Mutating a minibinder against a GIY-YIG nuclease family protein

The target is a GIY-YIG nuclease family protein from Eubacteriales, and the sequence used here may be a single domain of it.

Target sequence: MVRIRISENLILIKQEFTDKIIIDEDIENQPKGNRGIYGLFIIENDFKECAYIGKSEIISSRITNHLYKIIDGNHAVIKLNKAFLDKESKILCEFVEPVEYRFDNYYKDAQRLASRECYWIDKYQEINQCIEQVPEGRRPDKNWWNEQAKK

The site consists of the target's N-terminal strand, the helix that follows it, and part of another helix farther along the chain. The binder is a minibinder of 91 residues.

Starting binder sequence: MKKLYSIRIVQEKEEGKDPVLNIGFKSENEEETFDAFVKKIKEENPNAVLQRISYSDLEKIYGKKMTKVILKKALKEEGIDPEEVELKDPN

Folding the sequences together gives this model.
């Protein structure tokens, strides 16, 4: 009888797909997870393109689930599926920003995490990356905010 | 010629703990029942909620490629050559 812990599947993926999948040390060294913002990047000819930004209470677990879909060719972000099959491309799973618990209130900490996700999505979309991703809900008009909040 | 094995998969879940897949390979010459397989798992973790996972369920959760990778690892840990076996999901 063989026992496989689900958290060990990330290590198994890294070992099996070493020529295609690169995992940030900050993700793999935290087996019970980091809380924060992560990114899925396509590396080709030393160029790094952001394909997806996400948030998680346990980044290693969420990354593992993304990789199941990419490996099977069923990820919603089509660029990631194609990059996994392309001999010239690799997929980088990166820990982008830690977002630690700060409040004794679930909604405030959840909102803080979601806000940082939206920040990073917006940042990459300003340079025409993460284009296939739609943030949760509609973003406020940034030009309106800039005009109202000019300080 | 490839040797035929039946796979047996039981997931154990316990609140606050990392879930575990228990994977067994039963050759046609072995008499171990599914109940005996489950009993071994319960002895090691009596508080876990157990769920039988079919081969098809495994593929739905992990995809076809990753399911093969998981089962290849499990076969190697049992000392079974993955290239010399054929797996079936018993009823």
């Amino acid at each position: 009888m063989v026992r496989i812990r689900i958290s060990e599947n990330l290590i198994l993926i890294k070992q099996e797909f070493t020529d295609k999948i690169i995992i940030d040390e900050d993700i793999e060294n935290q087996p019970k997870g980091n809380r924060g913002i992560y990114g899925l990047f396509i590396i080709e000819n030393d160029f790094k393109e952001c394909a997806y930004i996400g948030k998680s209470e346990i980044i290693s677990s969420r990354i593992t689930n993304h990789l199941y879909k990419i490996i099977d060719g069923n990820h919603a972000v089509i660029k990631l599926n194609k990059a996994f099959l392309d001999k010239e491309s690799k997929i980088l799973c990166e820990f982008v920003e830690p977002v630690e618990y700060r409040f004794d209130n679930y909604y405030k900490d959840a909102q803080r995490l979601a806000s940082r996700e939206c920040y990073w999505i917006d940042k990459y979309q300003e340079i025409n990356q993460c284009i296939e991703q739609v943030p949760e809900g509609r973003r406020p008009d940034k030009n309106w905010w800039n005009e109202q909040a000019k300080k | 010629m490839k040797k035929l094995y039946s796979i047996r998969i039981v997931q154990e879940k316990e609140e606050g703990k990392d879930p575990v897949l228990n994977i067994g390979f039963k050759s046609e010459n072995e008499e171990e029942t599914f109940d005996a397989f489950v009993k071994k798992i319960k002895e090691e973790n009596p508080n876990a909620v157990l769920q039988r996972i079919s081969y098809s369920d495994l593929e739905k959760i992990y995809g076809k490629k990753m399911t093969k990778v998981i089962l290849k690892k499990a076969l190697k840990e049992e000392g079974i050559d993955p290239e010399e076996v054929e797996l079936k999901d018993p009823n």

The binder's second strand pairs with the target's N-terminal strand through backbone hydrogen bonds to Val2 and Ile4. Its first helix lies against target Met1, while its second and third helices meet a surface that includes target Leu12, Ile13 and Tyr68. All the structures and binding effects described here come from computation rather than experiment. Each design is made from, and compared with, the best one so far, called the parent.

1. What does E44Y+K72R+A74L do to the starting binder? Binder Glu44 only grazes target Met1 and Arg3, Lys72 has no lasting contact, and Ala74 rests on target Val2. The design is a poorer predicted binder, so the parent stays. Tyr44 lies against target Met1 and Arg3, and Leu74 reaches Ile4 as well as Val2, while Arg72 finds no steady partner. However, binder Val69 loses target Phe17, and binder Glu77 loses Val2. The added bulk may shift the third helix, though no single mutation can be blamed.

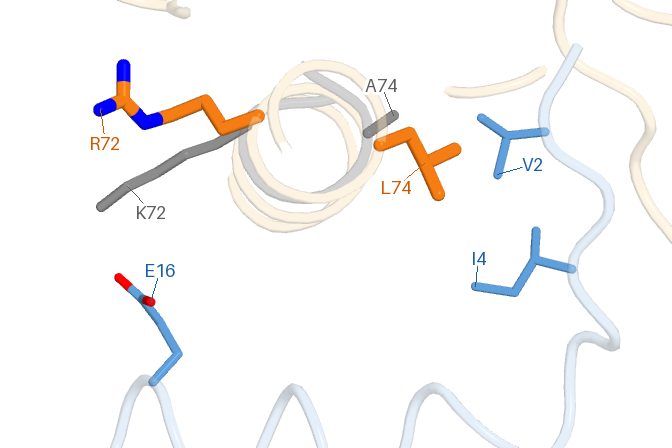
A74L and K72R are shown with target Val2, Ile4 and Glu16, with old side chains in gray, new ones in orange and target residues in blue. In every panel, a dashed line is a polar contact in that particular model; the text counts only contacts that most of the models share.

2. How does V69Q fare in the third helix? Binder Val69 sits against target Leu12, Glu16 and Phe17. The mutation is expected to hurt badly and is dropped. Gln69 keeps only the contact with Glu16, and binder Asp18 loses its hydrogen bond to the backbone of target Ser7. A flexible, polar side chain is probably a poor substitute for compact valine on the hydrophobic patch formed by Leu12 and Phe17.

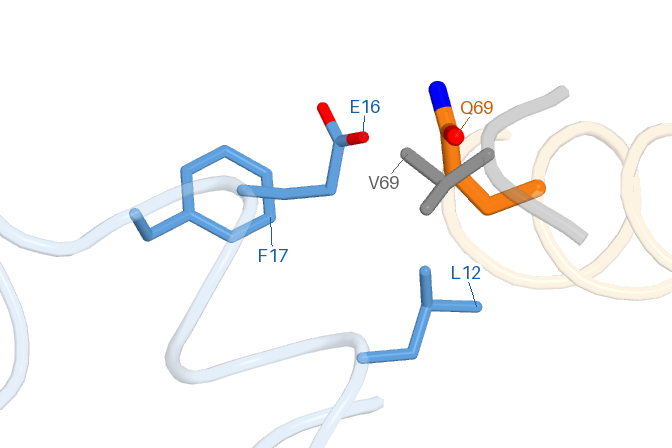
V69Q is shown with target Leu12, Glu16 and Phe17.

3. What comes of I7V in the first strand? Binder Ile7 makes no lasting contact with the target. This design is a better predicted binder and becomes the parent. Val7 has no steady target partner either, so the contacts do not explain the gain. The smaller side chain may fit better within the binder's own fold.

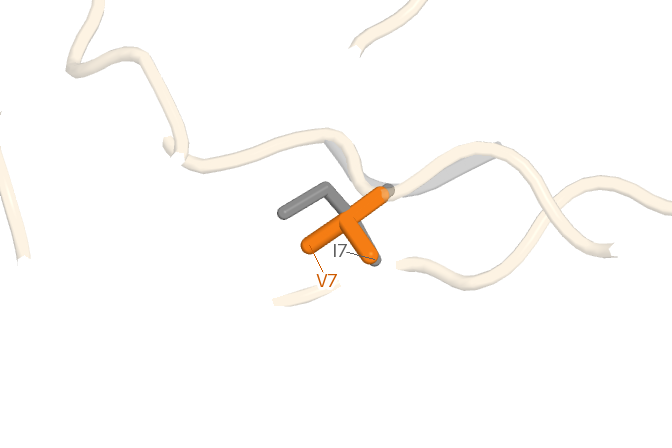
I7V is shown, with no target residue near enough to be drawn.

4. What is the effect of N45Y, in the loop after the first helix? Binder Asn45 only brushes target Arg3. Predicted binding is about the same, and the parent is retained. Tyr45 lies against Arg3 and forms a hydrogen bond with it. That arginine is already engaged by binder Glu12, Val20 and Asn22, so another partner may add little.

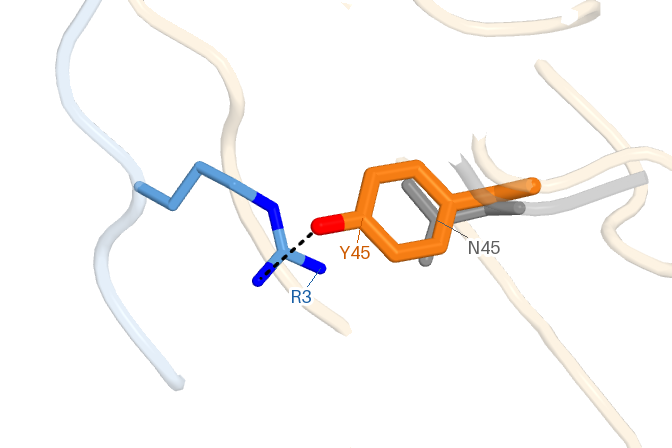
N45Y is shown with target Arg3.

5. How does the binder respond to E78L? Its Glu78, in the third helix, touches target Met1 and Val2 and forms a hydrogen bond with the Met1 backbone. The mutation is expected to make little difference and is not kept. Leu78 touches the same residues without the hydrogen bond. Better hydrophobic contact may roughly make up for the lost polar interaction.

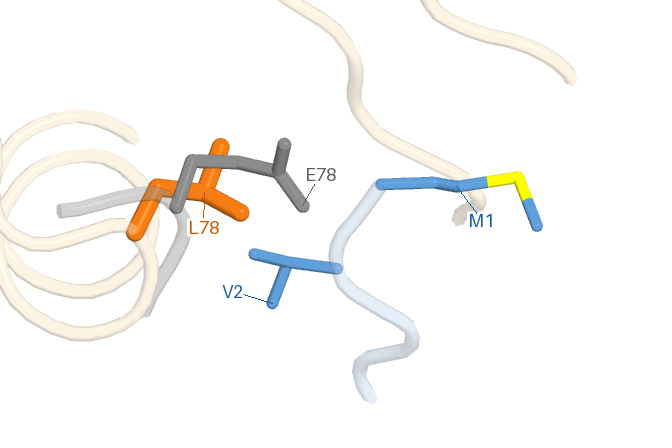
E78L is shown with target Met1 and Val2.

6. What happens with F37L+M66G+K72F? In the parent, Phe37 of the first helix rests on target Met1. In the third helix, Met66 nestles among target Asn9, Leu12, Ile13 and Tyr68, and Lys72 forms a salt bridge with target Glu16. The result is a far poorer predicted binder, which is discarded. It cannot be placed reliably on the target, so its contacts are unknown. M66G is a plausible cause, since glycine removes a central side chain and tends to destabilize helices, but the other mutations may contribute.

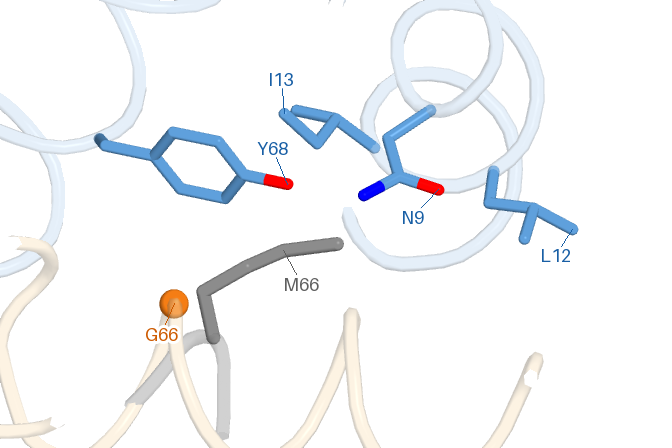
M66G is shown with target Asn9, Leu12, Ile13 and Tyr68.

7. What does D18W do in the loop before the second strand? Binder Asp18 sits against target Ser7, with hydrogen bonds to its backbone and side chain. This mutation is expected to hurt a great deal, and Asp18 stays. Trp18 touches target Ser7, Ile58 and Ser61, but the hydrogen bonds are gone. A small carboxylate suits the exposed donors near the start of a helix, and wider contact apparently cannot replace that pairing.

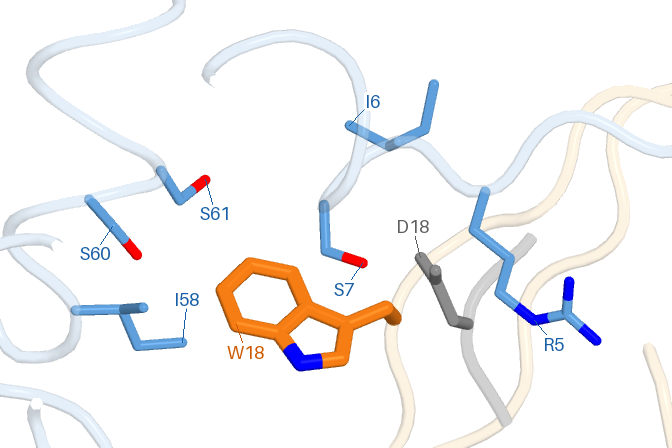
D18W is shown with target residues including Ser7, Ile58 and Ser61.

8. How does Y62W turn out in the second helix? Binder Tyr62 leans on target Tyr68. Tryptophan gives a poorer predicted binder, so the parent is unchanged. Trp62 keeps that contact and adds a hydrogen bond to Tyr68, but binder Met66, Val69 and Lys73 lose touch with target Asn9, Phe17 and Ile4, respectively. The larger ring may nudge the third helix out of place.

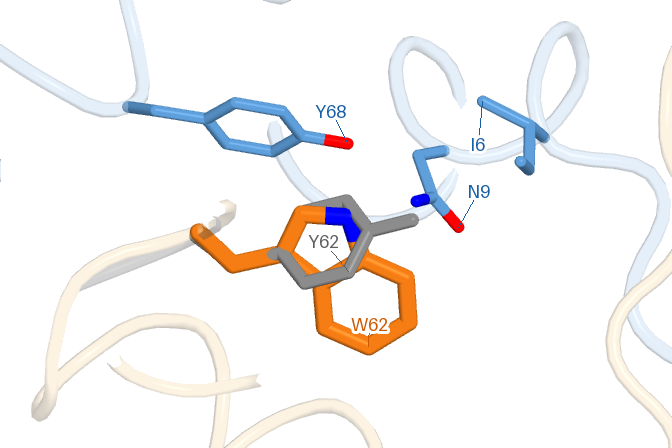
Y62W is shown with target Ile6, Asn9 and Tyr68.

9. And what of Y62G at the same position? It replaces the binder ring that lies against target Tyr68. The design is a much poorer predicted binder and is set aside. Gly62 hardly reaches Tyr68, binder Met66 loses target Asn9 and Leu12, and binder Val69 loses Phe17, although new contacts form with target Ile71 and Asp72. Together with the tryptophan result, this suggests that a ring of tyrosine's size both covers Tyr68 and helps seat the neighboring helix.

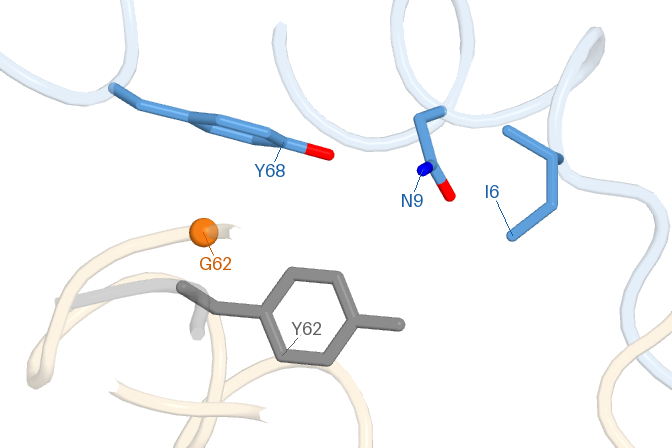
Y62G is shown with target Ile6, Asn9 and Tyr68.

10. What follows from K65G, near the start of the third helix? Binder Lys65 lies against target Ile71. The mutation is expected to help, and it joins I7V in the parent. The Gly65 backbone forms a hydrogen bond with target Asp72, and binder Leu21 picks up contact with target Ile6. Removing the long side chain may let this end of the helix settle more comfortably against the target.

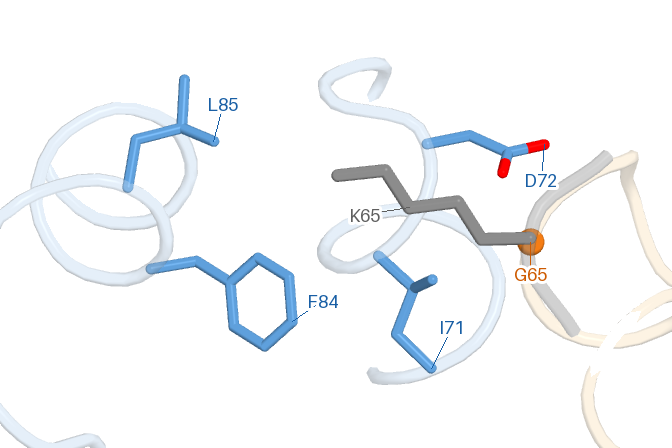
K65G is shown with target Ile71, Asp72, Phe84 and Leu85.

11. How does K73Y fare farther along that helix? Binder Lys73 touches target Ile4 and Leu12. The design is about level with the parent in predicted binding and does not replace it. Tyr73 meets the same residues, while binder Met66 loses contact with Leu12. The ring probably does much the same job as the hydrocarbon part of lysine.

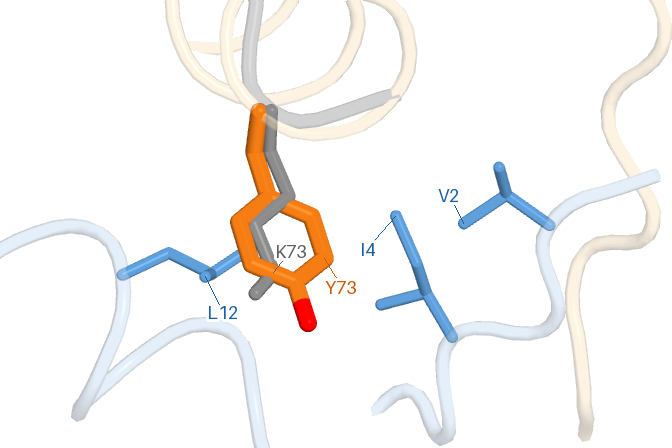
K73Y is shown with target Val2, Ile4 and Leu12.

12. What does the combination N45Y+Y55L+K73Y do? Binder Asn45 grazes target Arg3, Tyr55 in the second helix has no lasting target contact, and Lys73 rests on target Ile4 and Leu12. Together the mutations make a better predicted binder, and all three are carried forward. Tyr45 lies against Arg3 with a hydrogen bond, Tyr73 covers Ile4 and Leu12, and Leu55 has no steady target partner. N45Y and K73Y each changed little separately, and Y55L is untested alone. The gain could come from an effect of Leu55 on the fold or from the mutations acting together.

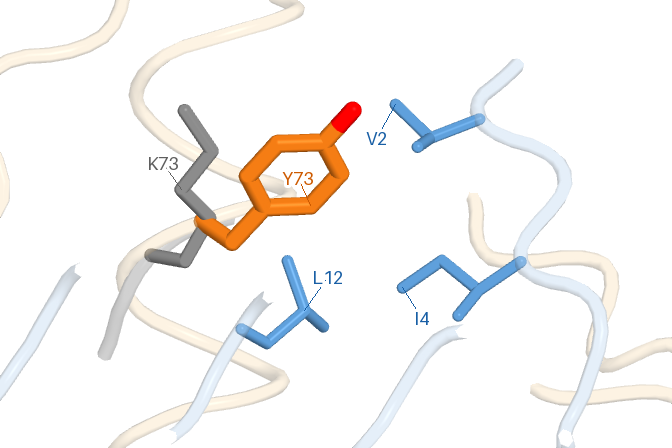
K73Y, one mutation of this combination, is shown with target Val2, Ile4 and Leu12.

13. What is the result of V20A+I23T+Y62H? In the binder's second strand, Val20 contacts target Arg3 and Arg5, and Ile23 pairs through its backbone with target Val2. Binder Tyr62 rests on target Tyr68. These mutations are expected to hurt severely, and none is kept. Ala20 only skims the target strand, while Thr23 keeps the backbone pairing and His62 still meets Tyr68. Binder Asn22 loses its hydrogen bond to target Arg3, and binder Lys72 no longer nestles against target Glu16. Smaller or more polar side chains may loosen the paired strands and their surroundings, but the individual effects cannot be separated.

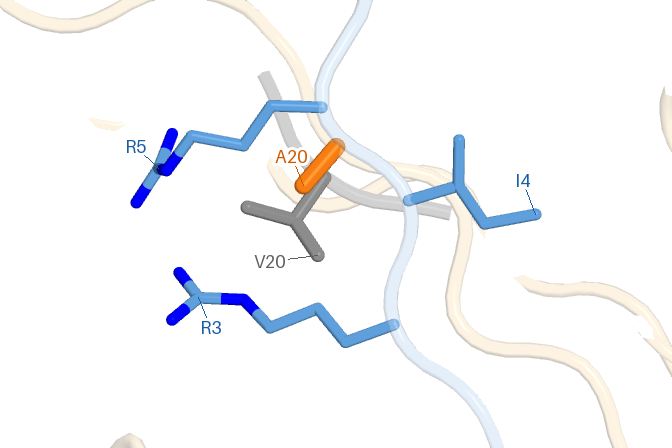
V20A is shown with target Arg3, Ile4 and Arg5.

14. How does the interface respond to M66F? In this parent, binder Met66 touches target Asn9, Ile13 and Tyr68. The design is a poorer predicted binder, so methionine remains. Phe66 keeps those contacts and adds target Leu12, and binder Ile70 reaches target Ile4. However, binder Val69 loses Leu12, and Lys72 loses its close fit against target Glu16. A rigid ring may displace its neighbors where flexible methionine adapts to them.

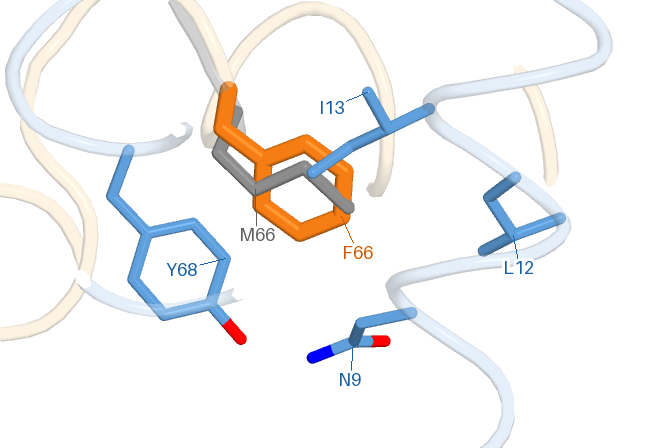
M66F is shown with target Asn9, Leu12, Ile13 and Tyr68.

15. What comes of F37W in the first helix? Binder Phe37 sits against target Met1. Predicted binding is essentially unchanged, and the parent stands. Trp37 touches Met1 and gains no other partner, so the larger ring seems to be tolerated without adding anything.

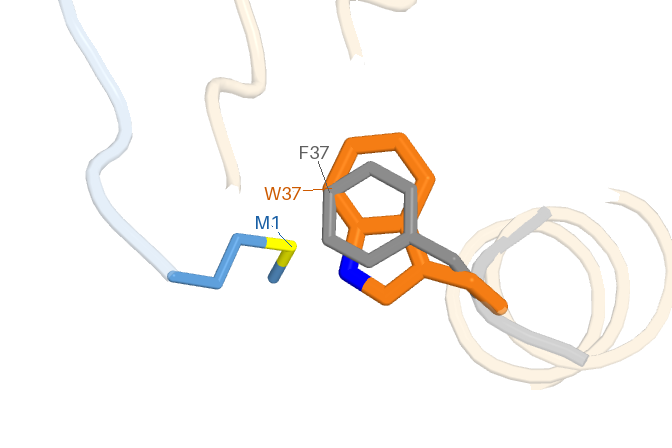
F37W is shown with target Met1.

The best design overall is design 12, which carries I7V+N45Y+Y55L+K65G+K73Y. It is a far better predicted binder than the starting sequence, and its interface is modelled with confidence.

Final binder sequence: MKKLYSVRIVQEKEEGKDPVLNIGFKSENEEETFDAFVKKIKEEYPNAVLQRISLSDLEKIYGKGMTKVILKYALKEEGIDPEEVELKDPN

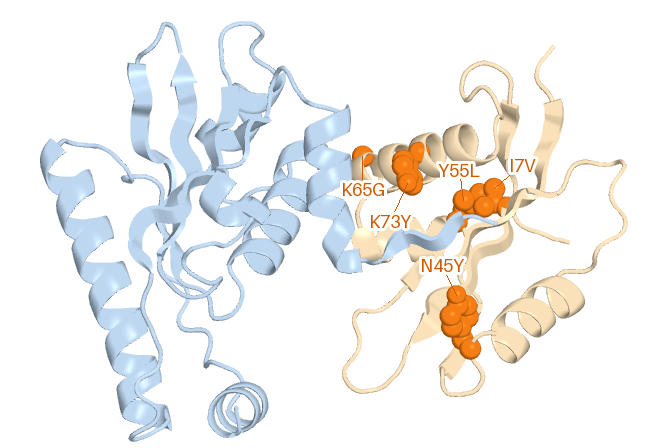
The whole final complex is shown with the target in pale blue, the binder in pale orange and the side chains that differ from the start as orange spheres.

What, then, does this target want from a binder? The predictions favor a backbone at binder positions 19 to 23 that pairs with the target's N-terminal segment. Around it, Asp18 forms hydrogen bonds with target Ser7, and Glu12, Val20, Asn22 and Tyr45 engage target Arg3. Near target Met1 there is some freedom, with Phe or Trp accepted at binder position 37 and Glu or Leu at 78.

Against the target's helices, the predictions favor side chains of closely matched size: tyrosine at 62 against target Tyr68, flexible methionine at 66 against Asn9, Ile13 and Tyr68, and compact valine at 69 against Leu12 and Phe17. Glycine is preferred to lysine at 65, beside target Asp72, and either Lys or Tyr at 73 covers target Ile4 and Leu12. Away from the interface, binder Val7 is expected to help, while Leu55 is supported only in combination with Tyr45 and Tyr73.

The predictions argue against tryptophan at 18, glycine or tryptophan at 62, phenylalanine at 66 and glutamine at 69. Shrinking the side chain at 20 or 66 is also suspect, though seen only alongside other mutations. Extra bulk that gains new contacts while disturbing established ones is generally expected to hurt.